Designing a minibinder for a PfkB family carbohydrate kinase

The target, a PfkB family carbohydrate kinase from Hyphomicrobiales: MVDPTFPEEVELPLLERFHAITPNEQEAEGLLKREIRTEDDAAEAARALNERGVEIACVKLRQGGCAVCCKGQVSMLAAPDVEVVDKTGAGDAFMGAFAAALAEGRPPLEAARWGVAASSFSVGRAGAQASYPTREEFLRFLDSIR

The starting binder: PSLEEIKRMFEELFEREIESVDFRSLRVLAYQMHMYARGQLDDERDVEKMRRLAMRLSRVVMEVEREAREEGLSPEEIRRRLRERIRQAFNQ

Backbone model:
Amino acid sequence: MVDPTFPEEVELPLLERFHAITPNEQEAEGLLKREIRTEDDAAEAARALNERGVEIACVKLRQGGCAVCCKGQVSMLAAPDVEVVDKTGAGDAFMGAFAAALAEGRPPLEAARWGVAASSFSVGRAGAQASYPTREEFLRFLDSIR
Amino acid sequence: PSLEEIKRMFEELFEREIESVDFRSLRVLAYQMHMYARGQLDDERDVEKMRRLAMRLSRVVMEVEREAREEGLSPEEIRRRLRERIRQAFNQ
Repeated sequence: MVDPTFPEEVELPLLERFHAITPNEQEAEGLLKREIRTEDDAAEAARALNERGVEIACVKLRQGGCAVCCKGQVSMLAAPDVEVVDKTGAGDAFMGAFAAALAEGRPPLEAARWGVAASSFSVGRAGAQASYPTREEFLRFLDSIR
Repeated sequence: PSLEEIKRMFEELFEREIESVDFRSLRVLAYQMHMYARGQLDDERDVEKMRRLAMRLSRVVMEVEREAREEGLSPEEIRRRLRERIRQAFNQ
């Protein structure tokens, strides 16, 4: 089910079944017509999207990490300390990992942890092709976000 | 689900997503397949096969995106190249 008030670029085919979106801060500013300058602003943005009918709203932060809201509850996740080499592909990694976790039946907060782990792995490597961790590499990054 | 079931599911998703000619959505779908497979499959060899397939699919999408930009491809030409090469990747 697609909500026509939200940009299609922030929704994936499988995410439509969960009514979930993962905008970055700039995209969320456009959706809500408000500025997002602080982490508190991002948390309020995720809550506002949830109140407008989005079941799972995950606002990706400029500095890494995200604000995720489901059923009125907002959680903030910080990205692990990673030397940023190349941000290319980090957004795709976040969205893909987030969608996969939801499809696997994991809770929204856990899906957001997958997104943060995948994007954090991606930014520490050059090029979008290097953004594909092995199972062992992904688990190491996932453990660092607990 | 088995390796083959996951491949069939995602091949269908790719076929539908090609219609929109949204390169970002296709790249995200490849990553999603990779992550989904690692969560569902027990055999590490199968997990690695799916990771490599996802990387090939991502490369295909990036290559067609570059060609579309450099050659000024129409949406129909883009869909044809995507469909052909994505199907080829799934059949390897």

All structures and binding changes described here are computed predictions, not experimental observations.

1. In the binder's second helix, Gln32 rests against the target's Leu14, Gly96, Ala99 and Ala100. How would you describe the impact of Gln32Met on predicted binding? Positive, most likely. Methionine keeps the glycine and alanine contacts, and this nonpolar patch probably suits it better than a polar amide. The variant becomes the working design.

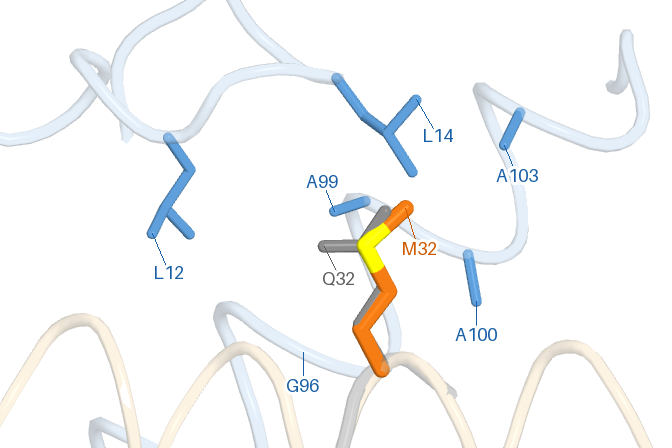
Gln32Met beside the target's Gly96, Ala99 and Ala100, with the old side chain gray, the new one orange and target residues blue. Each close-up shows one of several predicted models, with close polar atoms joined by dashes; the text goes by what most predictions agree on, which may be fewer bonds.

2. Binder Arg27 forms a salt bridge with the target's Asp92, Arg38 touches Phe138 and hydrogen-bonds through its backbone to Arg135, and Arg51 hydrogen-bonds to the backbone of Tyr132. Does Arg27Leu/Arg38Gln/Arg51Tyr hurt or help predicted binding? It hurts badly. No reliable bound arrangement emerges, and the variant is dropped. Losing the arginines' polar contacts may be responsible, but no single mutation can be blamed.

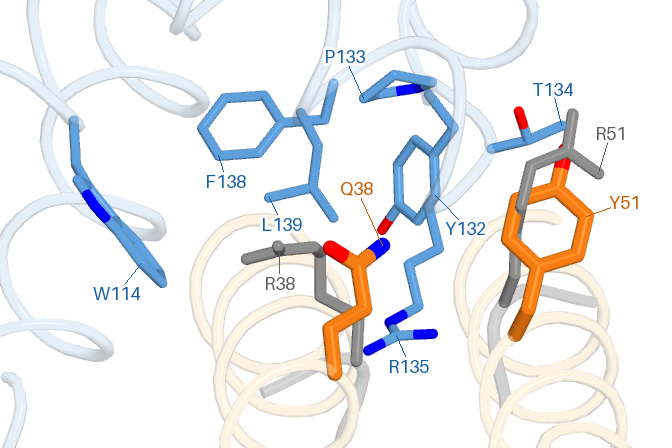
Arg38Gln and Arg51Tyr near the target's Tyr132, Arg135 and Phe138.

3. Along the binder's second helix, Val28 lies against the target's Asp92 and Met95, while Ala30 and Gly39 only graze Tyr132 and Glu104, respectively. Is Val28Leu/Ala30Leu/Gly39Pro expected to enhance affinity, reduce it or leave it alone? To reduce it sharply. The binder cannot be placed with confidence, and the mutations are discarded. Proline may distort the helix, or the larger leucines may crowd their surroundings.

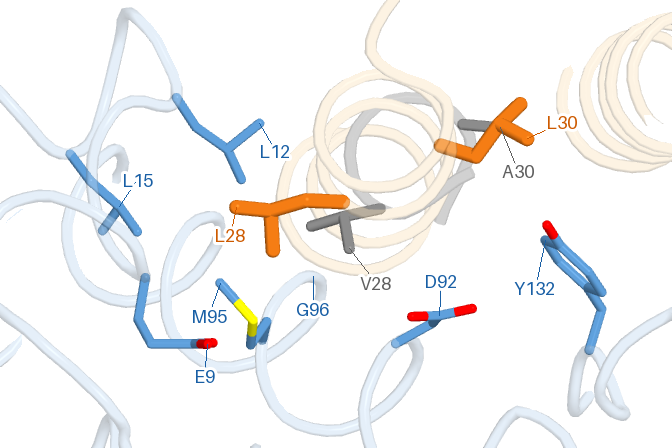
Val28Leu and Ala30Leu, overlaid on the working design's pose, near the target's Asp92, Met95 and Tyr132.

4. Arg51, in the binder's third helix, touches the target's Tyr132 and Thr134 and hydrogen-bonds to the former's backbone. Is Arg51Tyr alone a neutral change for predicted binding? No, it is detrimental. Tyrosine still meets Tyr132 but loses the hydrogen bond and the Thr134 contact, suggesting that arginine's reach and hydrogen-bonding tip matter. Arg51 stays.

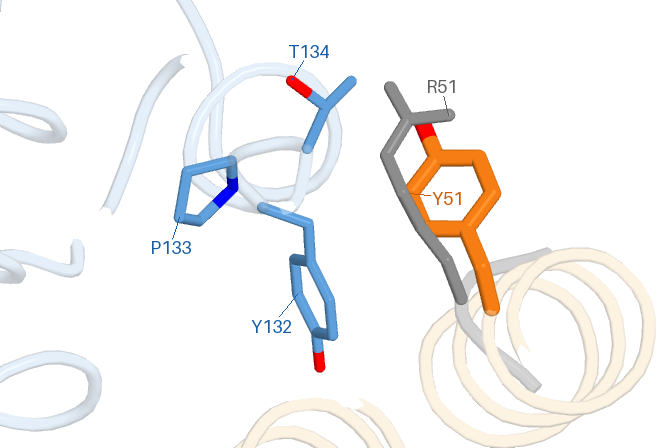
Arg51Tyr beside the target's Tyr132, Pro133 and Thr134.

5. Binder Gly39 hardly reaches the target's Glu104, and Ser58 sits against its Tyr132. In what direction, if any, would Gly39Ala/Ser58His move predicted binding? Upward. Ala39 adds a methyl group against the target's Trp114 and may steady its own helix. His58 touches Ala128 and hydrogen-bonds to Tyr132. Either could explain the gain, and both enter the working design.

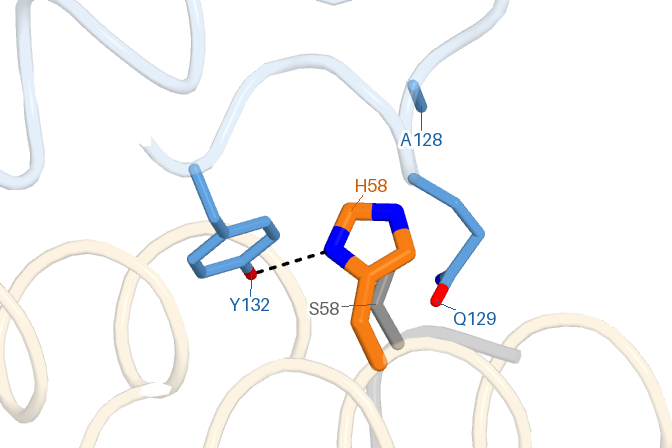
Ser58His beside the target's Ala128, Gln129 and Tyr132.

6. Binder His58 now contacts the target's Ala128 and Tyr132. What impact would the reversal His58Ser have on modelled binding? Negligible, most likely. Serine still touches Tyr132, without the hydrogen bond or the Ala128 contact. Those appear dispensable, which points to Ala39 as the main source of the previous gain. The working design keeps His58.

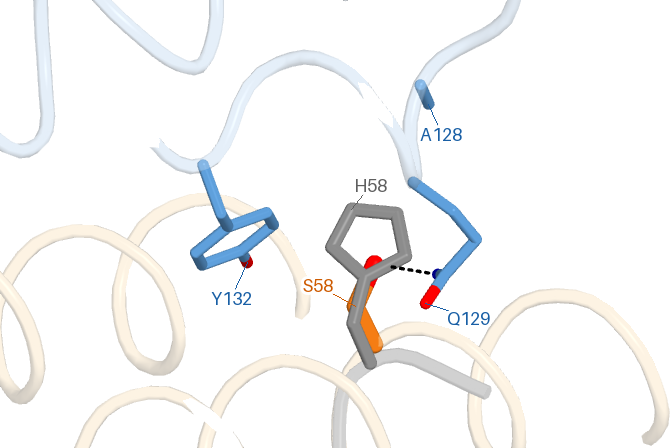
His58Ser near the target's Ala128 and Tyr132.

7. Binder Met32 covers the target's Gly96, Ala99 and Ala100, Ala54 lies against Tyr132, and Arg59 just brushes Gln129. Would Met32His/Ala54Phe/Arg59Asn help or hurt in the prediction? It would hurt severely. No convincing complex forms, so none of the mutations is kept. Polar histidine may suit the nonpolar patch poorly, and phenylalanine may be too bulky beside Tyr132, though these effects cannot be separated.

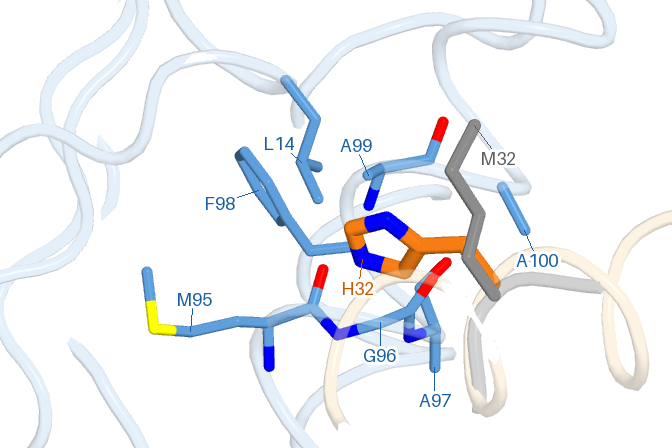
Met32His, superimposed on the working design's pose, near the target's Gly96, Ala99 and Ala100.

8. The methyl group of binder Ala54 rests on the target's Tyr132. How would you categorise Ala54Gly by its predicted effect on affinity? Affinity-reducing. Glycine makes a backbone hydrogen bond to Tyr132, but that apparently fails to make up for the lost packing and a more flexible helix. Ala54 is retained.

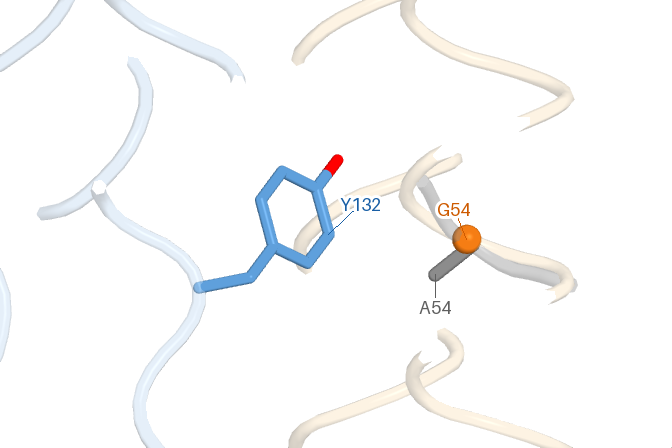
Ala54Gly next to the target's Tyr132.

9. Binder Met35 sits among the target's Ala97, Pro133 and Phe138. Arg38 touches Phe138 and makes a backbone hydrogen bond to Arg135, while Met55 touches Tyr132. Is Met35Phe/Arg38Ile/Met55Gln neutral as far as computed binding goes? No, it is beneficial. Phe35 also reaches Trp114 and Ala118, Ile38 keeps the backbone bond and lies against Arg135 without bringing a like charge, and Gln55 hydrogen-bonds with Gln129. Fuller pocket filling, less repulsion and the polar contacts could all contribute. The mutations join the working design together.

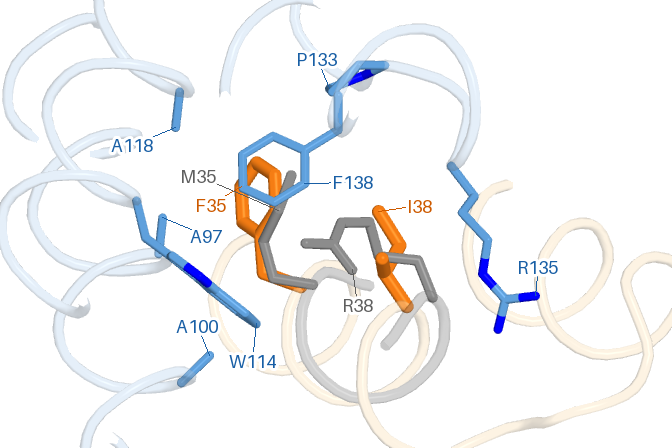
Met35Phe and Arg38Ile among the target's Ala97, Trp114, Ala118, Arg135 and Phe138.

10. Binder Phe35 occupies the pocket lined by the target's Ala97, Trp114, Ala118, Pro133 and Phe138. Ala37 skims Arg135, to which the loop residue Leu41 makes a backbone hydrogen bond. Which way, if any, would Phe35Trp/Ala37Leu/Leu41Glu move predicted binding? Downward, and far. Trp35 keeps the same neighbours, Leu37 has no lasting target contact, and Glu41 loses the backbone bond. A crowded pocket or a disturbed loop is plausible, though the contacts do not settle the cause. The variant is set aside.

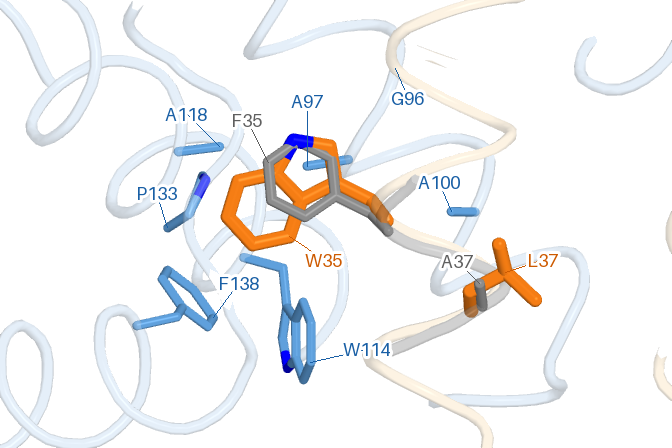
Phe35Trp and Ala37Leu, with the target's Ala97, Trp114, Pro133 and Phe138.

11. Binder Phe35 fills that pocket, Ile38 lies against the target's Arg135 and Phe138, and His58 hydrogen-bonds to Tyr132. How would you describe the predicted impact of Phe35Lys/Ile38Leu/His58Tyr? Strongly negative. Leu38 preserves isoleucine's contacts, Tyr58 touches Tyr132 without the hydrogen bond, and Lys35 meets most of the pocket. Burying lysine's charge among nonpolar groups is the likeliest cost, although it is not tested alone. The working design stands.

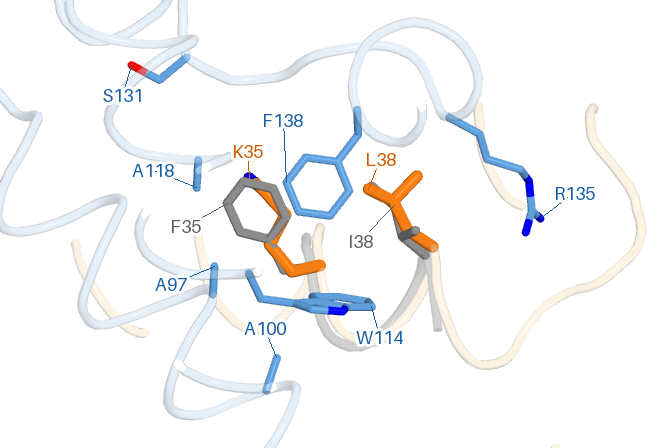
Phe35Lys and Ile38Leu near the target's Trp114, Arg135 and Phe138.

12. Binder Phe35 touches the target's Trp114, Phe138 and their pocket neighbours, whereas Ala89, in the fourth helix, makes no consistent target contact. Does Phe35Ile/Ala89Val hurt or help modelled binding? Neither. Ile35 trades Ala118 and Pro133 for Ala100, and Val89 remains off the interface. The pocket seems to accept a nonpolar side chain without an aromatic ring. With no gain, the variant is not adopted.

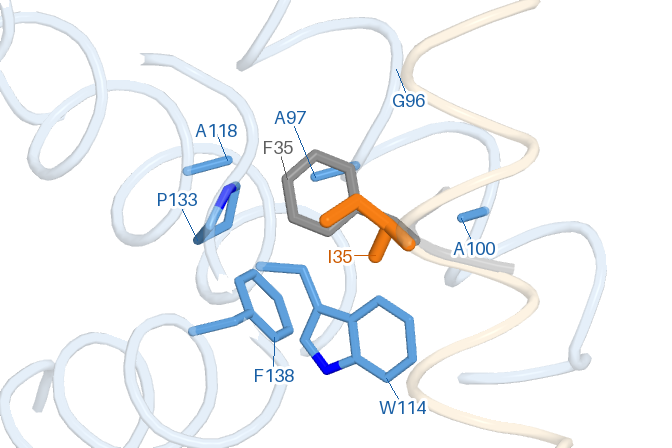
Phe35Ile among the target's Ala97, Ala100, Trp114 and Phe138.

13. Binder Arg24 forms a salt bridge with the target's Asp92 but also sits near the positive Lys60, and Leu41 bonds to Arg135 through its backbone. Would you expect Arg24Asn/Leu41Ile to be affinity-enhancing, affinity-reducing or affinity-neutral? Affinity-neutral, by prediction. Asn24 gives up both the attraction and the repulsion, which may roughly cancel, and Ile41 preserves the backbone bond. Neither mutation is carried forward.

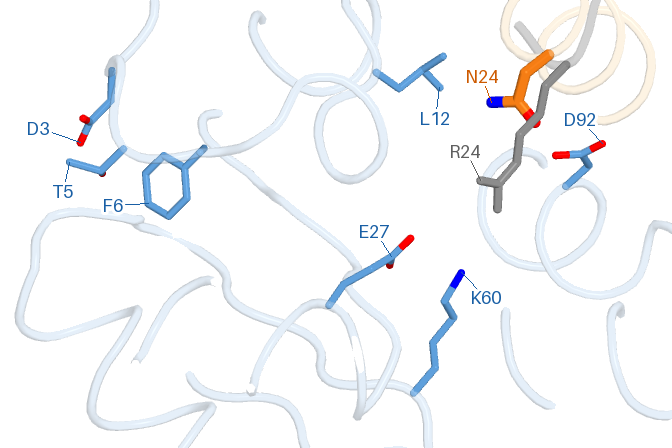
Arg24Asn near the target's Glu27, Lys60 and Asp92.

14. Asp42, in a binder loop, has only glancing contact with the target's Arg135, and Ala54 rests on Tyr132. Is Asp42Asn/Ala54Ser a neutral change for predicted binding? Yes, essentially. Asn42 stays peripheral, and serine, unlike glycine, has a small side chain to lay against Tyr132, which is probably enough. The working design is unchanged.

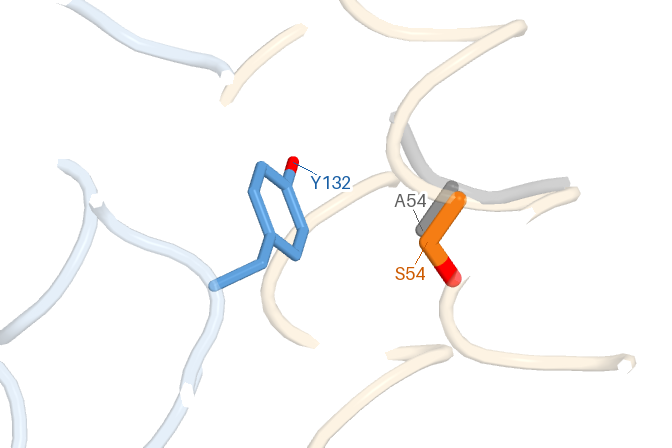
Ala54Ser next to the target's Tyr132.

15. Binder Ile38 and Val47 both touch the target's Arg135, with Ile38 also meeting Phe138, and Arg59 hydrogen-bonds to Gln129. In what direction, if any, would Ile38Leu/Val47Ile/Arg59Ala shift computed binding? It stays about where it is. The similar nonpolar replacements keep their contacts, and the hydrogen bond lost with Ala59 seems to matter little. This also makes Leu38 an unlikely cause of the drop in trial 11. The variant is not kept.

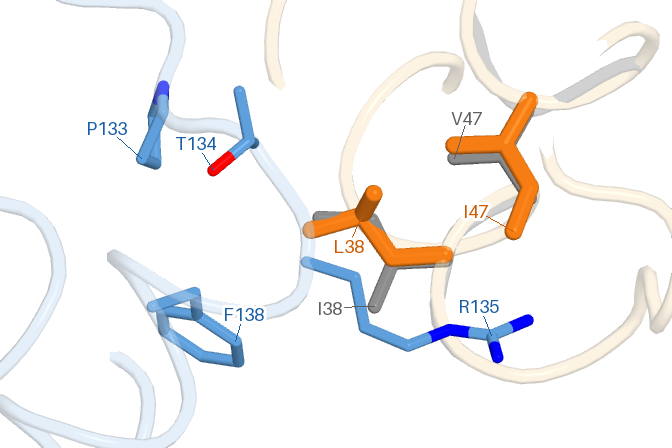
Ile38Leu and Val47Ile beside the target's Arg135 and Phe138.

16. Binder Glu44 lies along the target's Arg135 and forms a salt bridge with it, while Arg59 hydrogen-bonds to Gln129. What is the predicted impact of Glu44Asp/Arg59Lys? Negligible, most likely. The shorter Asp44 loses some packing but retains the salt bridge, probably the more useful interaction. Lys59 scarcely reaches Gln129, again at little apparent cost. The working design stays as it is.

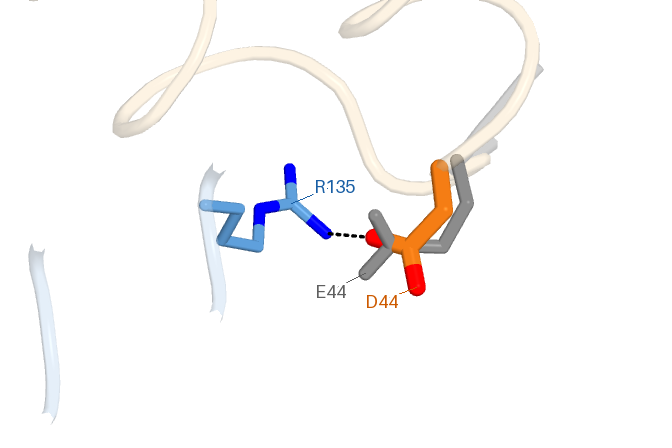
Glu44Asp beside the target's Arg135.

The best design overall comes from trial 9 and is predicted to bind far better than the start. It carries Gln32Met/Met35Phe/Arg38Ile/Gly39Ala/Met55Gln/Ser58His, and its sequence is: PSLEEIKRMFEELFEREIESVDFRSLRVLAYMMHFYAIAQLDDERDVEKMRRLAQRLHRVVMEVEREAREEGLSPEEIRRRLRERIRQAFNQ

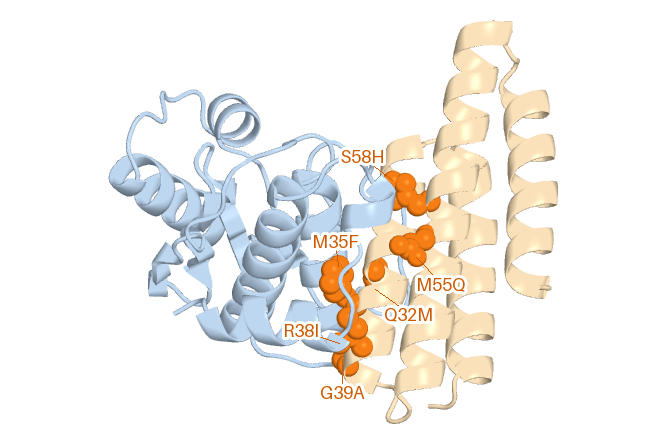
The whole final complex, with the target pale blue, the binder pale orange and the side chains that differ from the start as orange spheres.

Against this target, the predictions favor a largely nonpolar face on the binder's second helix: methionine at 32 over the target's Gly96, Ala99 and Ala100, phenylalanine or isoleucine at 35 in the Trp114 and Phe138 pocket, isoleucine or leucine at 38, and alanine at 39. Around the target's Tyr132, they favor arginine at binder position 51 and alanine or serine at 54. The best design also pairs Arg27 with the target's Asp92, Gln55 with Gln129, and an acidic residue at 44 with Arg135, and it sets Tyr31 and His34 against Tyr132, though none of these is tested alone. Binder positions 24, 58 and 59 appear more forgiving.

The predictions argue against tyrosine at 51 and glycine at 54. Lysine or tryptophan at 35, histidine at 32, proline at 39, glutamate at 41 and phenylalanine at 54 also call for caution, with less certainty, since each appears only alongside other mutations in a design predicted to bind much worse.